User: The target is a DUF488 domain-containing protein from Mesorhizobium.

Target sequence: MKIVTSSFFTKLPVEFAPISIARWAPQRFQGPTLRELTPGEWFRSIDVDEYRRRYLEQLDMLDPRETVRRIQDLAAGRAAALLCWERPRDGNFCHRGYVSAWLRDELGIDIYELGLDGCGHHHPKLPEAHRPGPTQPTLL

Starting minibinder: MSLAEQIIQRMAELRGESMAERLRESPEFREFIREGFDEPEVLSEEQIDDFAPFFARMYRYEEQQ

The predicted pose of the binder on its target:
């Protein structure tokens, strides 16, 4: 099954089922929300490190296989697009980048931002500081 | 009051006038409103409050580059 990330502002090809992972969606949005991937009240923090810590803690409480099964159920036979407000190239990071990294780590699946390169820990909606480098860090 | 003005006013209340003025001057903010809301849309104060950190992070991210 194919899963991508995108925004409420991106025109989706018809083969993608829109699924919101934002705390709320535009009034015109007519797709489902996958609540377990929406950020909690802590998302109001502008501290990137705190945001990452809190969101990764939330993801750690989830079963990644069940999460993908829920996505598949919501997509109802189509590919899935996980949607938030942040535009693909707006300079904002988004929790959808952490979902891509998480499912890459846990299940080895590649989730791209629609129309862009990079998935998993190279997902374009991850802050660059939160992406792994080419060399594994050690006690240096 | 337009949606943009509502968000700018609330940002001034939550984060201070300096941040509100950055939104006023931001082409990215104007484009966000234009692209995301094709007709007048009234948001609750809670929905606007959720956007305040979204915009604050956008400008903090740009300052770090």
């Amino acid at each position: 099954m194919k899963i991508v990330t995108s925004s409420f502002f991106t025109k989706l090809p018809v083969e993608f089922a829109p699924i919101s992972i934002a705390r709320w969606a535009p009034q015109r949005f007519q797709g489902p929300t996958l609540r377990e991937l929406t950020p909690g009240e802590w998302f109001r923090s502008i501290d990137v490190d705190e945001y990452r810590r809190r969101y990764l803690e939330q993801l750690d409480m989830l079963d990644p296989r069940e999460t993908v099964r829920r996505i598949q159920d919501l997509a109802a036979g189509r590919a899935a697009a996980l949607l938030c407000w942040e535009r693909p190239r707006d300079g904002n990071f988004c929790h959808r980048g952490y979902v891509s990294a998480w499912l890459r780590d846990e299940l080895g699946i590649d989730i791209y931002e629609l129309g862009l390169d990079g998935c998993g820990h190279h997902h374009p909606k991850l802050p660059e500081a939160h992406r792994p480098g080419p060399t594994q860090p050690t006690l240096l | 009051m337009s949606l943009a003005e509502q968000i700018i006013q609330r940002m001034a209340e939550l984060r201070g006038e300096s941040m509100a003025e950055r939104l006023r001057e931001s082409p990215e903010f104007r484009e966000f409103i234009r692209e995301g809301f094709d007709e007048p849309e009234v948001l609750s104060e809670e929905q606007i409050d959720d956007f305040a950190p979204f915009f604050a992070r956008m400008y903090r991210y740009e300052e770090q580059q």

Expert: All structures and binding outcomes here are predictions drawn from modelled interfaces, not measurements.

User: What do R60K and E62Q do in the first trial?

Expert: The design is predicted to bind far better and becomes the template for further changes. The start has no reliable pose, whereas now, on binder helix 4, Gln62 hydrogen-bonds to and rests against target Asn92, while Lys60 grazes target Ile46. Neither change can be credited alone.

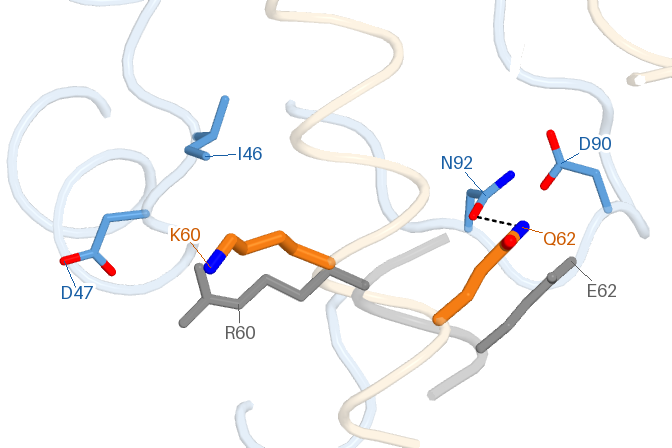
R60K and E62Q near target Ile46 and Asn92, with old side chains gray, new ones orange and target residues blue. Only one of the repeated predictions is pictured each time, with dashes for its possible hydrogen bonds; some don't hold up in repeat predictions, and the text doesn't count them.

User: What about M58H with Y61T?

Expert: The modelled interaction gets far weaker, with no dependable pose. In the template, Met58 lies against target Asn92, and Tyr61 contacts target Val48, Asn92, Phe93 and Pro127 while hydrogen-bonding to the Glu128 backbone. Threonine probably cannot span that patch, though histidine may also contribute.

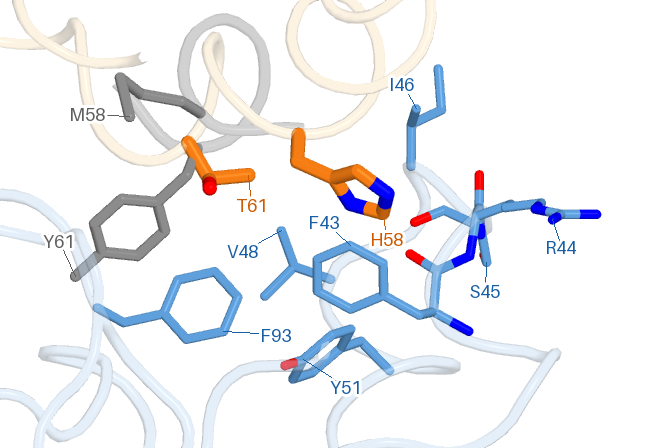
M58H and Y61T laid onto the template's pose, with target Val48, Tyr51 and Phe93.

User: And R57Y with Q64S?

Expert: This pair is predicted to bind far worse and has no convincing placement. Binder Arg57 hydrogen-bonds to the backbone of target Phe43 and Ser45 and nestles among Phe43, Ile46, Tyr51 and Phe93. Binder Gln64 only brushes target Val48, so losing the arginine is the likelier cause.

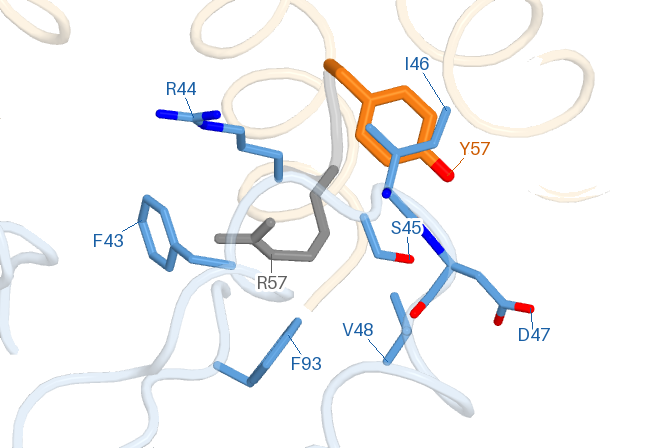
R57Y laid onto the template's pose, with target Phe43, Ser45, Ile46 and Phe93.

User: How do R15Y and G36F fare?

Expert: Predicted binding is worse. On binder helix 1, Tyr15 keeps arginine's contact with target Ile46 and adds a hydrogen bond to the Arg44 backbone. On helix 3, Phe36 meets target Phe8, Phe9, Pro26 and Trp85 but loses glycine's backbone bond to Gln27. Binder Phe54 gains packing against target Trp85, while Asp49 loses it against target Arg44. The added contacts apparently do not repay the cost.

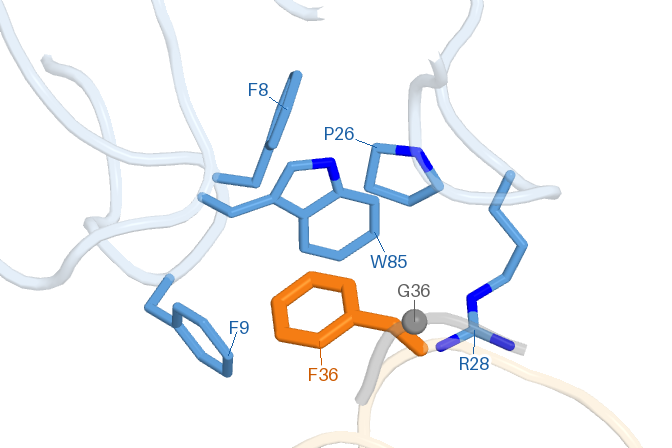
G36F beside target Phe8, Phe9, Pro26 and Trp85.

User: What does M58L do alone?

Expert: It makes the modelled interaction far weaker. Leucine touches target Asn92 as methionine does, and binder Ala56 loses contact with target Ile46. A branched chain may fit less well than flexible methionine, but the contacts do not explain so large a drop.

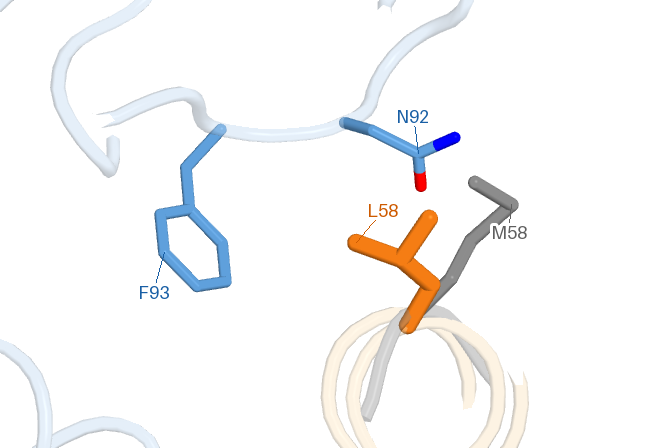
M58L beside target Asn92 and Phe93.

User: What happens with D38H?

Expert: The variant is predicted to bind worse. Asp38, in a binder loop, forms a salt bridge with target Arg28. Histidine lies against that arginine and hydrogen-bonds to it, and also makes a backbone hydrogen bond with target Gln27. Being mostly neutral, it forms no charge pair, and its larger ring may sit less comfortably in this loop.

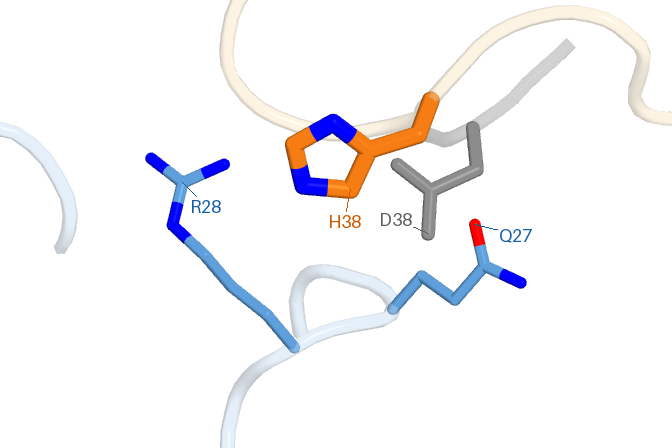
D38H with target Gln27 and Arg28.

User: And D38K together with A56L?

Expert: Binding is predicted to be far worse, and no reliable pose emerges. Lysine puts a positive charge where aspartate pairs with target Arg28, and leucine adds bulk where alanine meets target Ile46. Repulsion, crowding or both could be responsible.

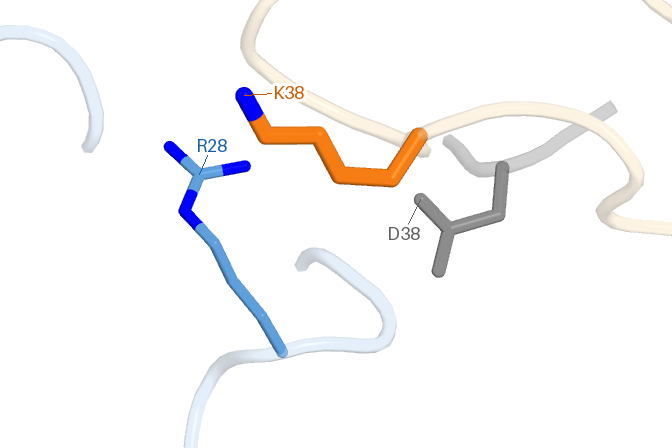
D38K with target Arg28.

User: How about E31Q and Q47R?

Expert: The modelled interaction weakens. On binder helix 3, Glu31's salt bridge to target Arg87 becomes a hydrogen bond from glutamine, while position 47 touches target Trp24 either way. Both changes make the binder more positive, which plausibly suits this arginine-rich site poorly.

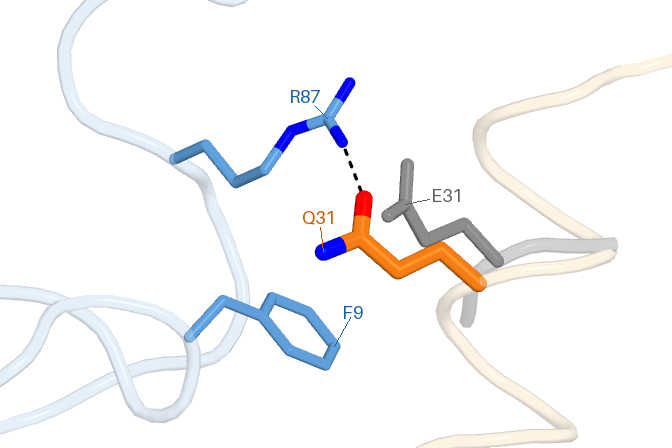
E31Q near target Phe9 and Arg87.

User: What comes of P53F?

Expert: It is predicted to bind better, so Phe53 joins the template. Both residues rest against target Arg44. Binder Phe54 gains contact with target Trp85, while binder Asp50 and Ala56 lose packing against target Arg23 and Ile46, respectively. Proline lacks the backbone NH that helical hydrogen bonds need, so replacing it may steady helix 4.

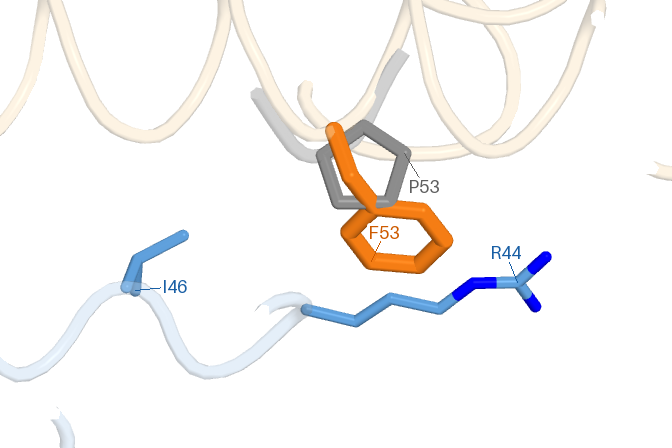
P53F beside target Arg44 and Ile46.

User: What about E41T with R57I?

Expert: The modelled interaction becomes far weaker, leaving the pose uncertain. In the template, binder Glu41 hydrogen-bonds to target Gln27, and Arg57 to the target's Phe43 backbone. Isoleucine has neither arginine's reach nor its side-chain donors, a likely problem, although this trial does not separate the changes.

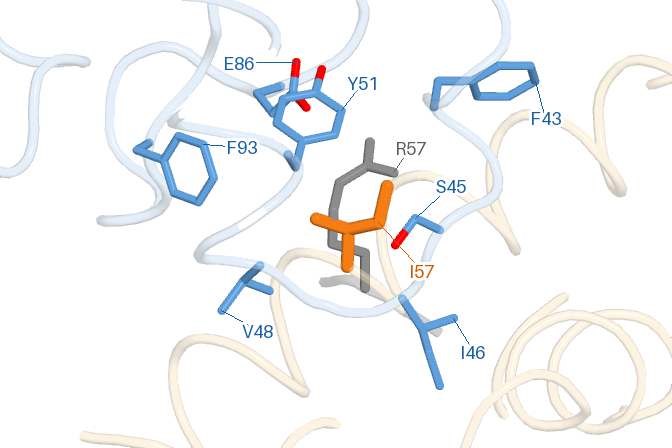
R57I with target Phe43, Ile46, Tyr51 and Phe93.

User: How do F32Y and D50N compare with the template?

Expert: Together they are predicted to bind far worse. Binder Asp50 forms salt bridges with target Arg23 and Arg44; asparagine still touches Trp24 and Phe43 but trades both bridges and a bond to Trp24 for a hydrogen bond to Arg44. Binder Tyr32 stays against target Phe9 and Trp85, also touching Arg87 and hydrogen-bonding to Asp90. Elsewhere, binder Glu35 pairs with target Arg87, and Glu46 leaves target Trp24. The lost charge may outweigh the additions.

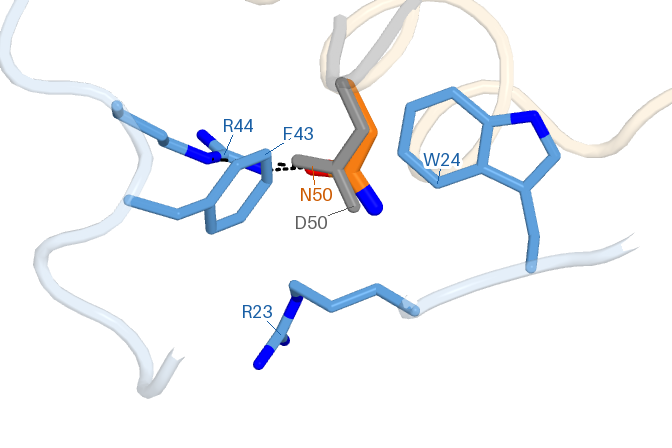
D50N among target Arg23, Trp24, Phe43 and Arg44.

User: And D49V?

Expert: Predicted binding is about the same, and the template keeps Asp49. Aspartate only skims target Arg44 here, whereas valine sits against it, suggesting that this position has some latitude.

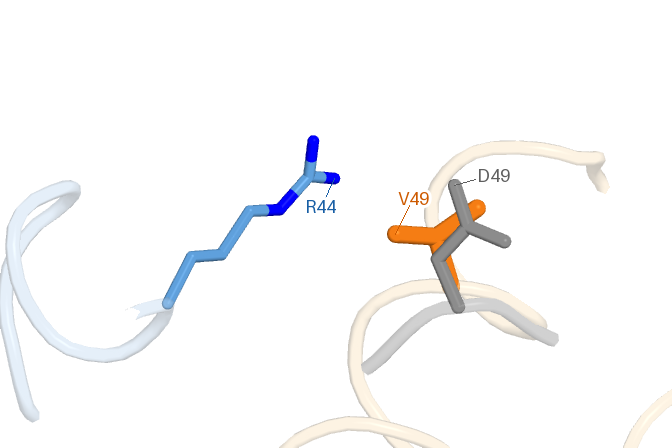
D49V beside target Arg44.

User: What do G36I and Y61L do?

Expert: They leave the modelled interaction far weaker. Binder Leu61 merely grazes target Val48, Asn92 and Phe93, losing tyrosine's contacts with Pro127 and Glu128. Binder Ile36 reaches target Trp85 as Phe37 loses it, and the backbone bonds from binder positions 36 and 38 to target Gln27 disappear. Either site could account for the decline.

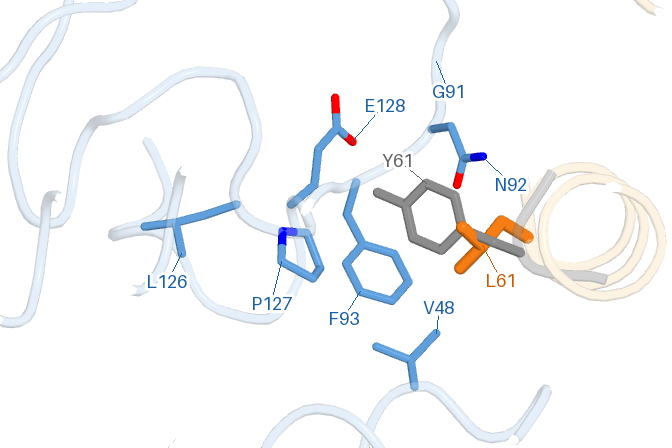
Y61L with target Val48, Asn92, Phe93, Pro127 and Glu128.

User: What is the result of E41L with E46D?

Expert: The design is predicted to bind worse. Binder Leu41 touches target Gln27 without glutamate's hydrogen bond. Binder Glu46 pairs with target Arg23 and lies against Trp24, albeit near the target's own negative Glu41; the shorter aspartate pairs with Arg44 instead. Binder Asp50 gains packing against target Arg23. Lost reach or lost hydrogen bonding may be the cost.

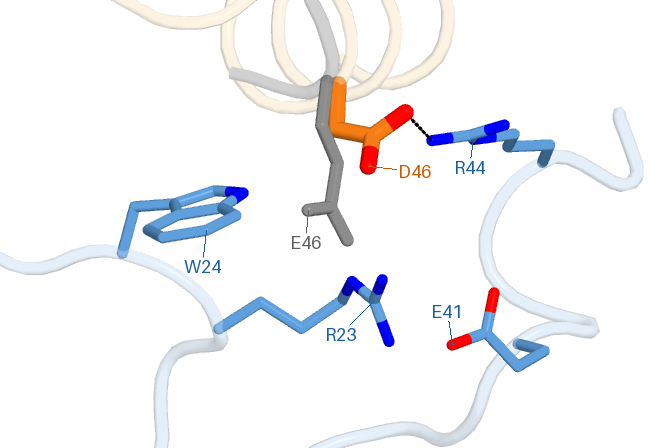
E46D with target Arg23, Trp24, Glu41 and Arg44.

User: How about F37A and D38A?

Expert: The modelled interaction gets weaker. Binder Ala37 scarcely reaches target Trp85, which phenylalanine rests against. Ala38 touches target Gln27 but gives up the Arg28 salt bridge, and binder positions 36 and 38 lose their backbone bonds to Gln27. Binder Asp50 again gains packing against target Arg23, apparently too little to compensate.

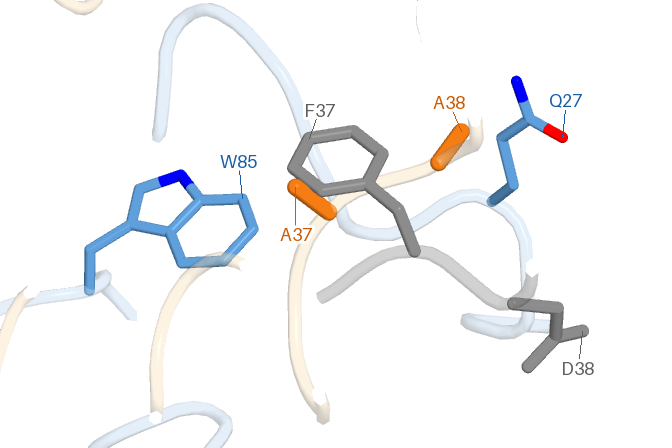
F37A and D38A near target Gln27 and Trp85, with the old binder laid onto the new pose.

User: What effect does F51L have?

Expert: The variant is predicted to bind worse. On binder helix 4, Phe51 lies against both target Trp24 and Trp85, whereas leucine reaches only Trp24. Binder Phe37 gains contact with that tryptophan as Glu46 loses it, binder Glu35 pairs with target Arg87, and binder Ala56 meets target Ile46. These gains seem not to replace a ring that spans both tryptophans.

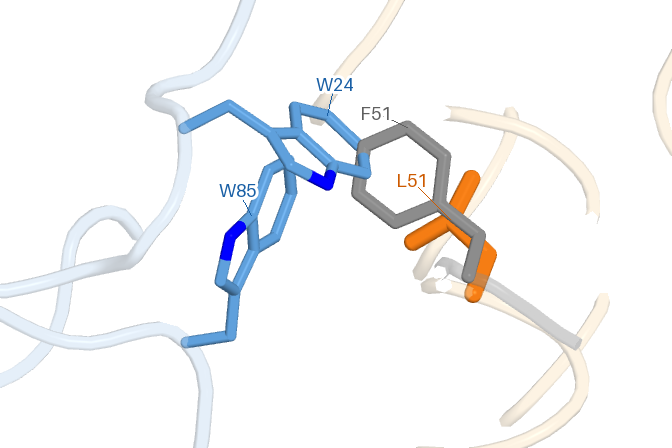
F51L beside target Trp24 and Trp85.

User: What does R57S do by itself?

Expert: Predicted binding is far worse, with no trustworthy pose. This change isolates binder Arg57. Serine is probably too short to fill the space among target Phe43, Ile46, Tyr51 and Phe93 or to reach the Phe43 backbone.

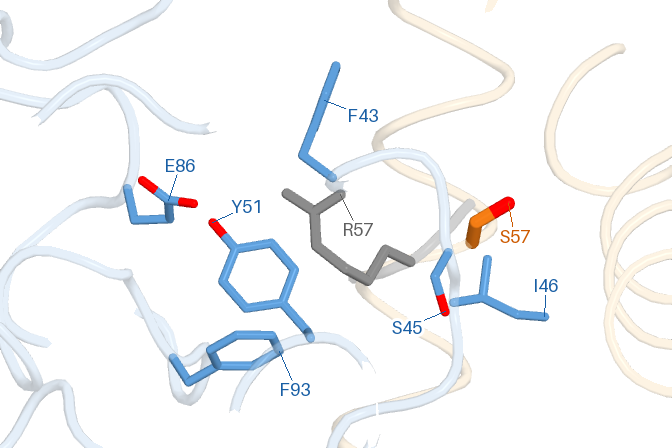
R57S laid onto the template's pose, with target Phe43, Ile46, Tyr51 and Phe93.

User: And D38A with P40G?

Expert: This variant is predicted to bind better and becomes the template. Ala38 loses aspartate's contacts with target Gln27 and Arg28, and position 40 has no lasting target contact before or after. Binder Gly36 and Glu41 also lose their hydrogen bonds to Gln27. However, binder Glu35 replaces Glu31 as the partner of target Arg87, and binder Tyr61 and Gln62 both engage target Gly91. Glycine may let the loop relax and the helices resettle, but this trial does not isolate it.

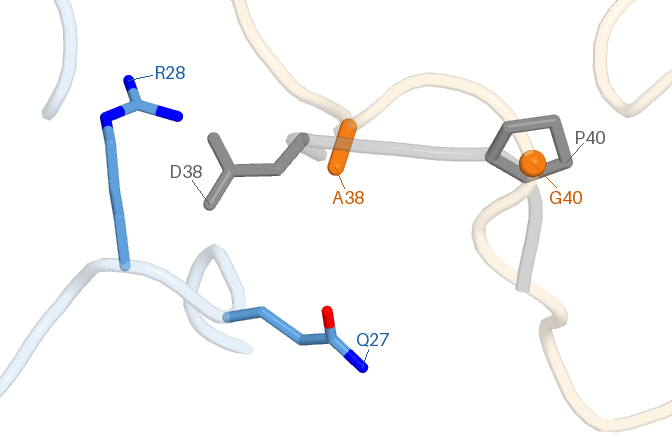
D38A and P40G near target Gln27 and Arg28.

User: What happens with F32I and F51Y?

Expert: The modelled interaction gets far weaker. Binder Ile32 still meets target Phe9 and Trp85, and binder Tyr51 still meets target Trp24 and Trp85. Elsewhere, binder Phe54 leaves target Trp85, and binder Tyr61 and Gln62 lose target Gly91, though Gln62 gains packing against Asn92. A branched chain or an added hydroxyl may shift how the helices sit, but the changed residues' own contacts do not explain the drop.

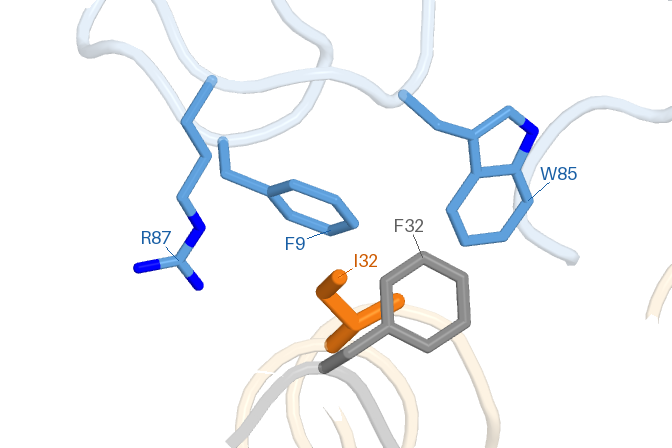
F32I with target Phe9, Trp85 and Arg87.

User: Which design ranks best overall?

Expert: The template carrying D38A, P40G, P53F, R60K and E62Q ranks highest. It is predicted to bind far better than the start, with a confidently modelled interface.

Its sequence: MSLAEQIIQRMAELRGESMAERLRESPEFREFIREGFAEGEVLSEEQIDDFAFFFARMYKYQEQQ

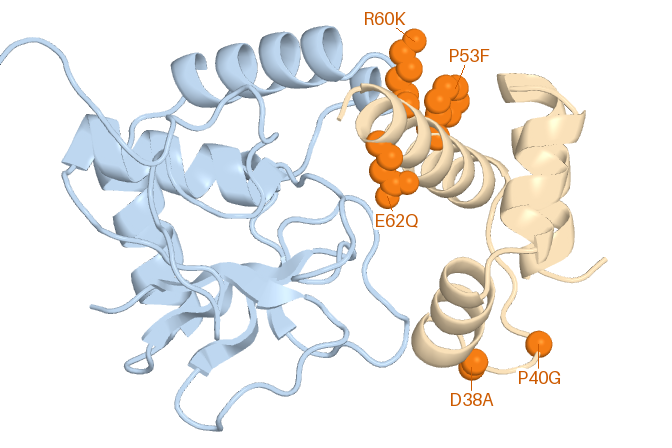
The whole final complex, with the target pale blue, the binder pale orange and side chains that differ from the start as orange spheres.

User: What does this target want from a binder?

Expert: The predictions favor an interface carried mainly by binder helix 4. Single changes support a long, hydrogen-bonding Arg57 among target Phe43, Ile46, Tyr51 and Phe93, methionine over leucine at 58, phenylalanine at 51 against target Trp24 and Trp85, and phenylalanine over proline at 53. Position 49 accepts aspartate or valine.

Paired changes suggest, less firmly, keeping acidic Glu46 and Asp50 opposite target Arg23 and Arg44, an acid on helix 3 near target Arg87, and Tyr61 across the patch around target Phe93, with neutral Gln62 beside it. They also favor Phe32 and Phe37 against target Trp85, and small residues at 36, 38 and 40.

The modelling argues against replacing binder Arg57, shrinking the interface's aromatic side chains, adding bulk at 36 or placing positive charge near the target's arginines. Extra contacts alone do not ensure stronger predicted binding.